# Editing an antibody Fv against CysL

The target is the HTH-type transcriptional regulator CysL from Clostridium puniceum, possibly a single domain of it: MILNYDFYKTFVTLSETNNFSKTAKKLNIVQSTVSTRIQELEKYLQTTLLERTNKTVSLTQAGFNFFPL

The starting heavy (HC) and light (LC) variable domains, each numbered sequentially, are: VH: QVQLQESGAEVMKPGASVKISCKATGYTFTDTPLEWVKQRPGHGLEWIGEIDPEDGSTYYNEKFKGKATFTADTSSNTAYMQLSSLTSEDSAVYYCARSNLINTYWGQGTTLTVSS VL: DIELTQSPATLSVTPGDSVSLSCRASQSVRKYLHWYQQKSHESPRLLIKYASSLLSGIPSRFSGSGSGTDFTLSINSVETEDFGMYFCQQSDEQPDTFGGGTKLEIK

The predicted pose of the binder on its target:
Amino acid sequence: MILNYDFYKTFVTLSETNNFSKTAKKLNIVQSTVSTRIQELEKYLQTTLLERTNKTVSLTQAGFNFFPL
Amino acid sequence: QVQLQESGAEVMKPGASVKISCKATGYTFTDTPLEWVKQRPGHGLEWIGEIDPEDGSTYYNEKFKGKATFTADTSSNTAYMQLSSLTSEDSAVYYCARSNLINTYWGQGTTLTVSS
Amino acid sequence: DIELTQSPATLSVTPGDSVSLSCRASQSVRKYLHWYQQKSHESPRLLIKYASSLLSGIPSRFSGSGSGTDFTLSINSVETEDFGMYFCQQSDEQPDTFGGGTKLEIK
């Protein structure tokens, strides 16, 4: 129940932009805060939502299923 | 709803140039690059490249450098692809497309016919 | 450029049959392999993203598997609406590339 809406909103925004820098700009926060919020959300859910390798970002199946609608 | 609306079919002579448009609605135009894809019968789908409307940066597939030129107009949420020095090999359906982490959205396609 | 080879080129089946379509990459694309359906005179439609993630609204009879270089799209109990072209696409390395396609047609 005590899910910080900003962390959820950060995940949704990142899923739309596929870009950490654009997400940070859109939310008016720094890029390291985007990364921290995703990590905290993943810790809360006890699963990973993103995979980041070789400068690409993709969703895990859990991340794909977590996306609304 | 995300929609990509392309300009209408074109019939052109060899040597001419053509400009195909792709108007985006239902999402923030600057969120993701706008991509272009060519489809010919017997040759399948070929990725031409992309433009990021936020800063105008482009990436072109080497096969299409000198053939295709991308621009984007953020005031009208419209991306453009110009094809120059047309030949019969340019006859194809051209799609614009946009991907986020969840889905890829496609325009309806623009048919280009180049004939003498 | 990464080459994607799809096989077979054509599958002729009766509705109710189950089928598997193959896509093989010339080098590893990890899981950045996506499957599209394209019906005659229509735009491609994304079915599967990241090798195995089924998009919302796509029937559960579709599934994807594989990683690295060998990928499979499976259709359990083909329905008449499933006939058309199927393409794989890799997005691991630019330029993105597509397979040559598999035509699924009625027997």

Every structure and binding effect described here is calculated, not measured.

## HC Leu101Tyr and LC Leu54Thr

HC Leu101, in CDR-H3, lies against target Ser15, Asn18, Val57 and Leu59, while LC Leu54 makes no lasting contact. What happens with tyrosine in place of Leu101 and threonine in place of Leu54?

Prediction: The pair is very harmful. Tyr101 keeps a backbone hydrogen bond to target Ser15 and adds contacts with Leu14, Ser58 and the Val57 backbone; Thr54 grazes target Gln61 and Phe64. These contacts do not explain the loss.

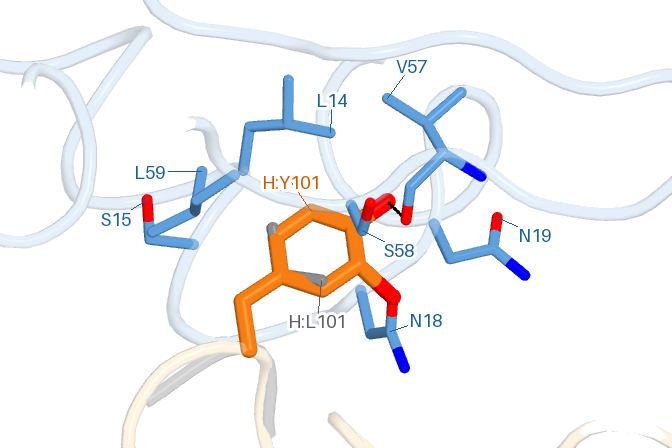
HC Leu101Tyr near target Ser15, Asn18, Val57 and Leu59, with the old side chain gray, the new one orange and target residues blue. Dashes in these pictures mark polar contacts in a single prediction; a bond that most other predictions lack is treated as absent in the text.

## HC Thr28Glu and Asp31His

In CDR-H1, Thr28 brushes target Lys26, while Asp31 forms a salt bridge with that lysine and touches target Thr17 and Lys22. How does the design fare with glutamate in place of Thr28 and histidine in place of Asp31?

Prediction: Predicted affinity falls steeply, and the complex cannot be modelled reliably. Losing the salt bridge may contribute, but neither edit is tested alone.

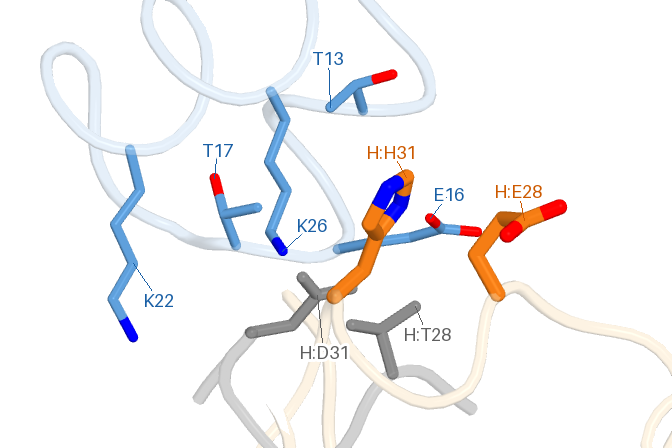
HC Thr28Glu and Asp31His near target Thr17, Lys22 and Lys26.

## LC Ser53Asn and Leu55Met

Ser53 in CDR-L2 rests against target Phe64, which Leu55 only skims. What comes of asparagine in place of Ser53 and methionine in place of Leu55?

Prediction: The edits are harmless but bring no clear gain. Both new residues contact target Phe64, and Asn53 hydrogen-bonds to the target's Leu59 backbone. This patch seems permissive.

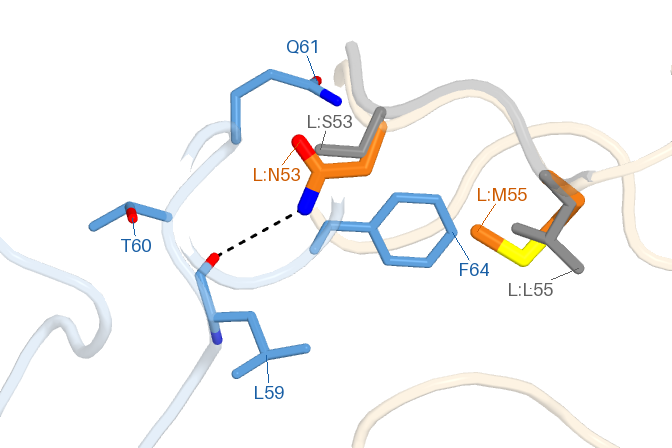
LC Ser53Asn and Leu55Met beside target Leu59 and Phe64.

## HC Asn100Phe and LC Tyr32Ile

HC Asn100 hydrogen-bonds to target Glu16, and LC Tyr32, in CDR-L1, to target Thr53 and Thr56. What follows from phenylalanine in place of Asn100 and isoleucine in place of Tyr32?

Prediction: The variant is severely damaging and yields no dependable binding arrangement. Neither new side chain can make those hydrogen bonds, so polar partners may go unsatisfied at either site.

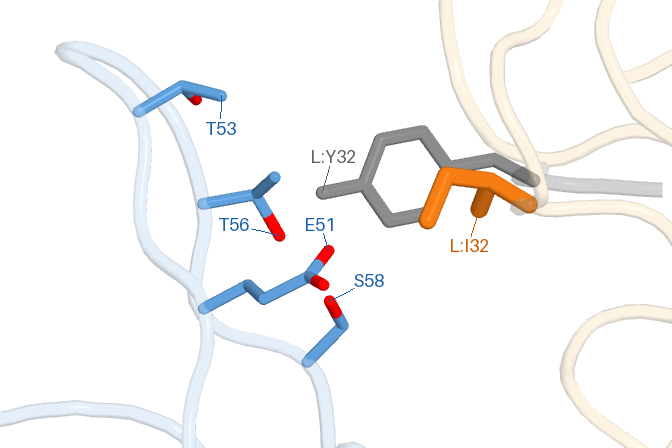
LC Tyr32Ile near target Thr53, Thr56 and Ser58.

## LC Tyr50Thr

Tyr50 in CDR-L2 lies against Ser58 and Leu59 on a target strand. What is the effect of threonine in place of Tyr50?

Prediction: Predicted affinity holds about level. Thr50 only just reaches target Ser58, suggesting that the ring contributes little in this design.

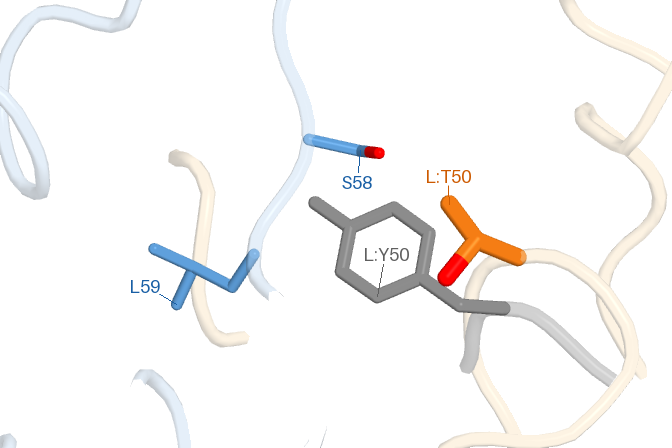
LC Tyr50Thr beside target Ser58 and Leu59.

## HC Glu54Arg and Ile102Lys

Glu54 in CDR-H2 forms salt bridges with target Lys22 and Lys25. Ile102 in CDR-H3 contacts target Ser15, Leu59, Phe64 and Phe67. What about arginine in place of Glu54 and lysine in place of Ile102?

Prediction: Together they are highly damaging, and the placement of the antibody becomes uncertain. Reversing a charge beside the target's lysines plausibly turns attraction into repulsion, although Lys102 may share the blame.

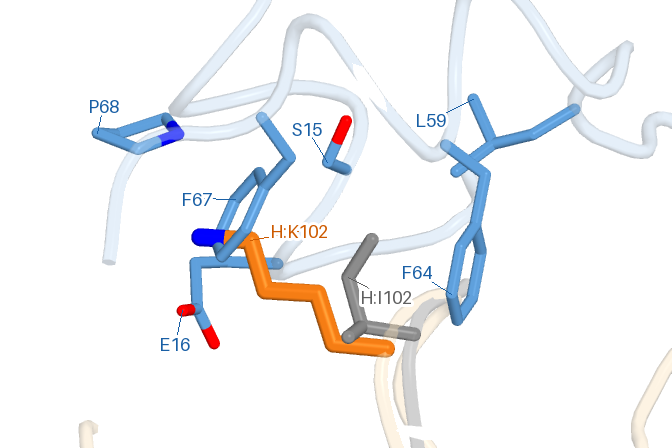
HC Ile102Lys, laid onto the earlier design's pose, near target Ser15, Leu59, Phe64 and Phe67.

## LC Ser53Tyr

The working design is still the starting one, with Ser53 against target Phe64. What does tyrosine in place of Ser53 do?

Prediction: It is tolerated, with little change. Tyr53 spreads across target Leu59, Thr60, Gln61 and Phe64 and hydrogen-bonds to Glu51. A larger footprint apparently need not mean tighter predicted binding.

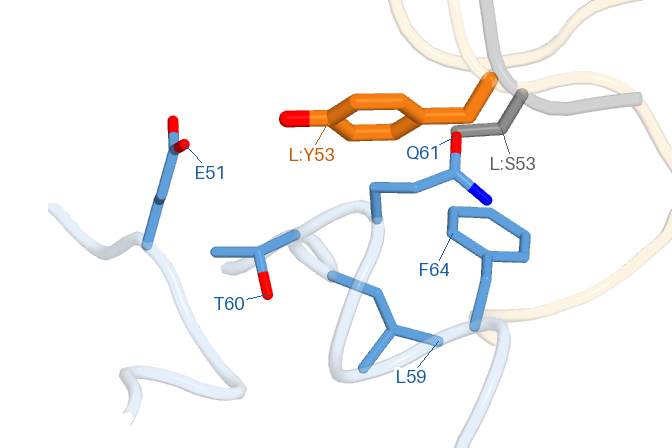
LC Ser53Tyr with target Glu51, Leu59, Gln61 and Phe64.

## HC Asn100Gln and LC Arg30Tyr

HC Asn100 hydrogen-bonds to target Glu16, and LC Arg30, in CDR-L1, to target Thr53. Where do glutamine in place of Asn100 and tyrosine in place of Arg30 lead?

Prediction: Predicted affinity drops sharply, with no trustworthy model of the complex. Glutamine keeps the amide but is longer, so position 100 may need asparagine's exact reach. Tyr30 could also be responsible.

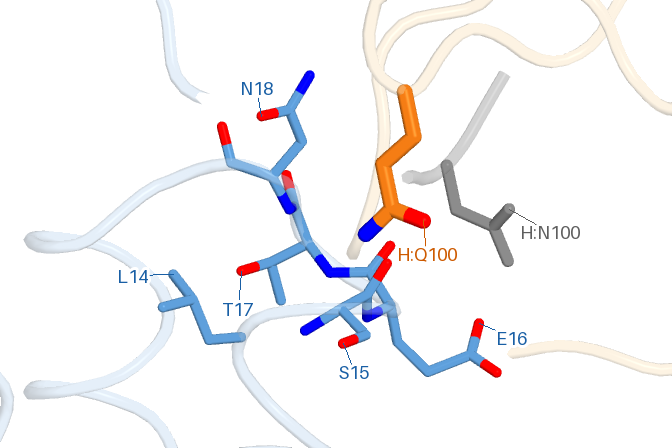
HC Asn100Gln, laid onto the earlier design's pose, near target Ser15, Glu16 and Thr17.

## LC Ser53Thr and Leu54Arg

Ser53 touches target Phe64, while Leu54 has no regular partner. How do threonine in place of Ser53 and arginine in place of Leu54 fare?

Prediction: Predicted affinity hardly moves. Thr53 keeps the Phe64 contact, and Arg54 merely brushes target Gln61 and Phe64, probably too peripheral to matter.

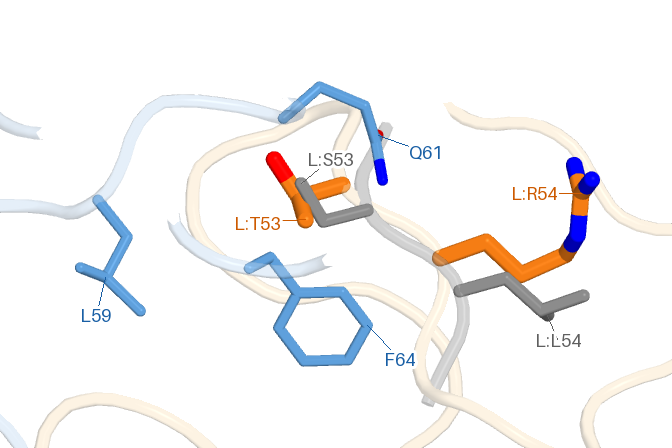
LC Ser53Thr and Leu54Arg near target Gln61 and Phe64.

## HC Ile102Arg

Ile102 sits among target Ser15, Leu59, Phe64 and Phe67, a mostly hydrophobic group. What happens with arginine in place of Ile102?

Prediction: The edit is advantageous and enters the working design. Arg102 still lies against target Leu59 and Phe67, and now hydrogen-bonds to the backbone of Gly63, Phe64 and Phe66. Its carbon stem likely preserves packing while its guanidinium tip reaches backbone carbonyls. Positive charge here is therefore unlikely, by itself, to explain the earlier lysine variant.

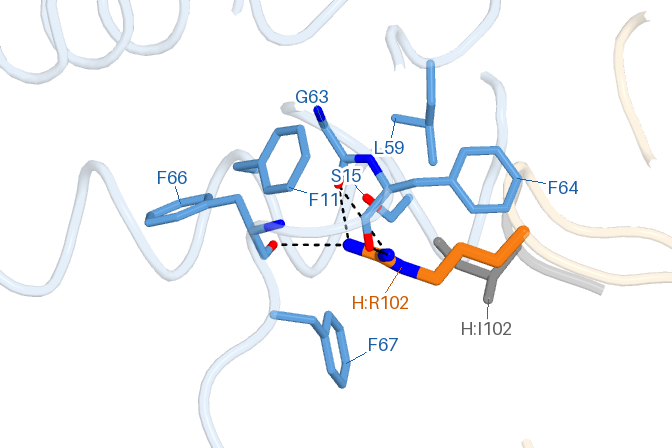
HC Ile102Arg with target Leu59, Gly63, Phe64, Phe66 and Phe67.

## HC Asp31Asn and LC Tyr50Trp

HC Asp31 pairs with target Lys26 but also sits near the like-charged Glu16. LC Tyr50 now contacts target Ser58, Leu59 and Phe64. What results from asparagine in place of Asp31 and tryptophan in place of Tyr50?

Prediction: The combination is harmful. Asn31 hydrogen-bonds to target Glu16 and Lys26, and Trp50 loses target Leu59. HC Glu54 also abandons target Lys22 and Lys25 for Lys26. The disturbed charge network may cost more than the new bonds return, though the tryptophan could contribute.

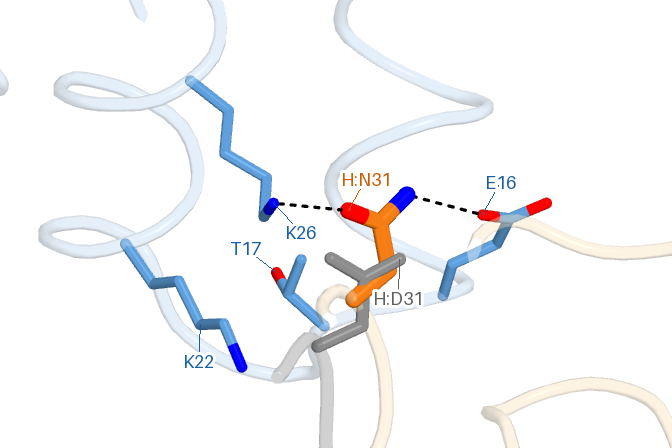
HC Asp31Asn among target Glu16, Thr17, Lys22 and Lys26.

## LC Lys31Arg and Tyr32Glu

In CDR-L1, Lys31 forms a salt bridge with target Glu51 and a hydrogen bond with Ser58. Tyr32 touches target Ser58 and hydrogen-bonds to Thr56. What do arginine in place of Lys31 and glutamate in place of Tyr32 bring?

Prediction: Predicted affinity rises, and both edits are carried forward. Arg31 keeps the salt bridge and bonds to the target's Leu59 backbone, while Glu32 takes over the hydrogen bond to Ser58. Polar contacts may suit this strand better than a ring, but the credit cannot be divided.

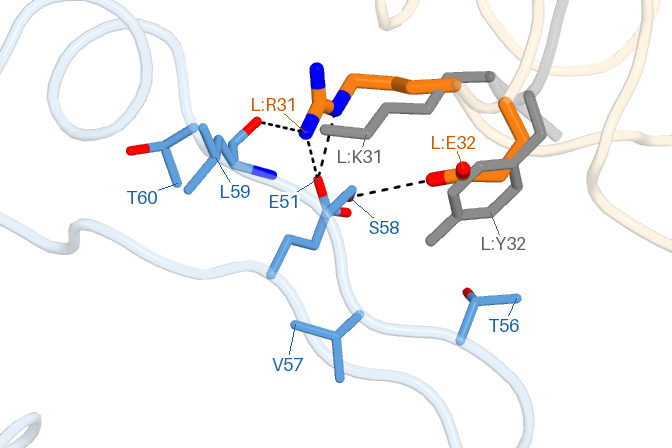
LC Lys31Arg and Tyr32Glu beside target Glu51, Ser58 and Leu59.

## HC Asp31Glu and Arg98Gly

Asp31 pairs with target Lys26 and bonds through its backbone to target Lys22. Arg98 in CDR-H3 holds target Glu16 by a salt bridge and a hydrogen bond to its backbone. What follows from glutamate in place of Asp31 and glycine in place of Arg98?

Prediction: This pair proves very damaging. Glu31 keeps its salt bridge but loses the Lys22 bond, and Gly98 loses hold of the target. HC Asn100 also lets go of target Glu16, and HC Arg102 of target Leu59. Leaving Glu16 unpartnered near an acidic side chain is a plausible cause, though neither edit is isolated.

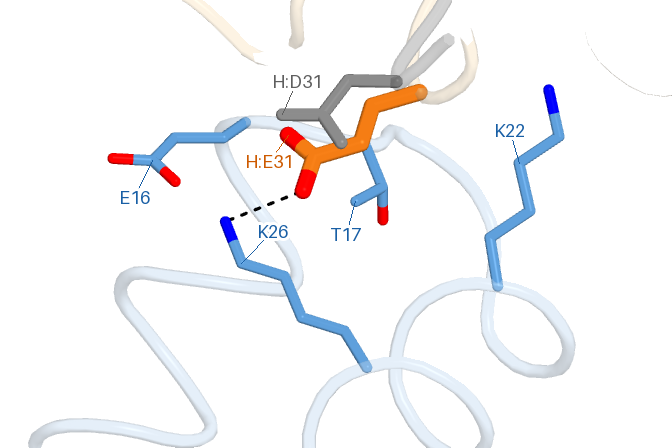
HC Asp31Glu near target Glu16, Thr17, Lys22 and Lys26.

## LC Arg30Pro and Gln94Tyr

Arg30 now rests against target Thr53, while Gln94 in CDR-L3 has no consistent contact. What is the effect of proline in place of Arg30 and tyrosine in place of Gln94?

Prediction: The pair is helpful and joins the working design. Pro30 makes no lasting contact, but Tyr94 lies against target Lys55. LC Ser91 gains a backbone hydrogen bond to that lysine, and LC Glu32 meets target Thr53, though it also nears the like-charged Glu51. HC Arg98 loses its bond to the target's Glu16 backbone. A better fit around the target's Thr53–Lys55 loop may explain the gain, with either edit contributing.

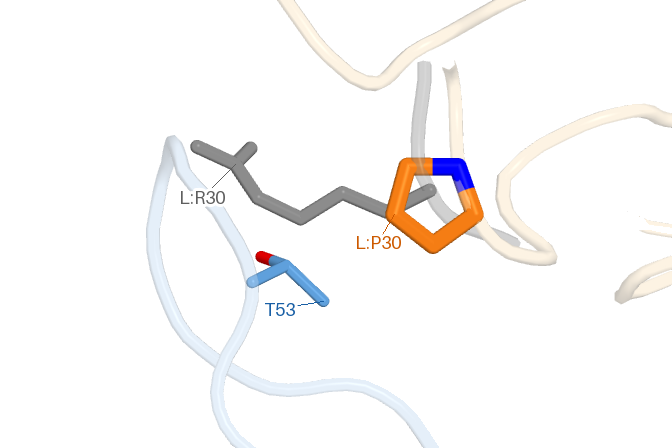
LC Arg30Pro near target Thr53.

## LC Leu54Thr and Asp92Ser

Leu54 skims target Phe64, while Asp92 in CDR-L3 rests against target Asn54 and hydrogen-bonds to it. How does the design respond to threonine in place of Leu54 and serine in place of Asp92?

Prediction: Predicted affinity falls. Thr54 still grazes target Phe64. Ser92 keeps the hydrogen bond but loses the close packing, and LC Glu93 gains a bond to target Asn54. The smaller serine may fit less well, but Thr54 appears in both this and an earlier harmful variant, so it remains suspect.

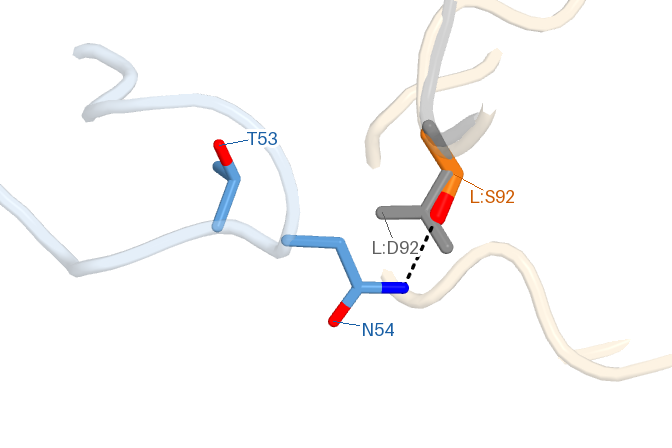
LC Asp92Ser beside target Thr53 and Asn54.

## What this target favors

The best design carries HC Arg102 and LC Pro30, Arg31, Glu32 and Tyr94. Its predicted binding is far better than the start's, and its interface is modelled with confidence.

Its sequence is: VH: QVQLQESGAEVMKPGASVKISCKATGYTFTDTPLEWVKQRPGHGLEWIGEIDPEDGSTYYNEKFKGKATFTADTSSNTAYMQLSSLTSEDSAVYYCARSNLRNTYWGQGTTLTVSS VL: DIELTQSPATLSVTPGDSVSLSCRASQSVPRELHWYQQKSHESPRLLIKYASSLLSGIPSRFSGSGSGTDFTLSINSVETEDFGMYFCQQSDEYPDTFGGGTKLEIK

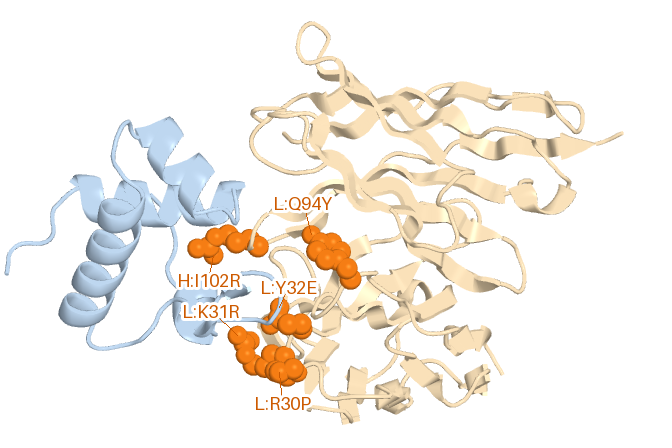
The final complex, with the target pale blue, the binder pale orange and the side chains that differ from the start as orange spheres.

The predictions favor acidic HC Asp31, Asp52 and Glu54 facing target Lys22, Lys25 and Lys26, with HC Arg98 and Asn100 holding target Glu16. They favor leucine at HC 101 and, in the only gain traced to a single edit, arginine at HC 102, which combines hydrophobic contact with bonds to the target backbone.

On the LC, they favor Arg31 with Glu32 against target Glu51 and Ser58, and Pro30 with Tyr94, whose ring meets target Lys55. LC Asp92 and Asp96 engage target Asn54 and Lys55. LC position 53 accepts varied side chains without benefit, and position 50 tolerates threonine.

The predictions argue against reversing or removing the HC charges, replacing HC Asn100, enlarging HC Leu101, or introducing LC Thr54 or Ser92. These warnings all come from paired edits, so the blame on any single position remains an inference.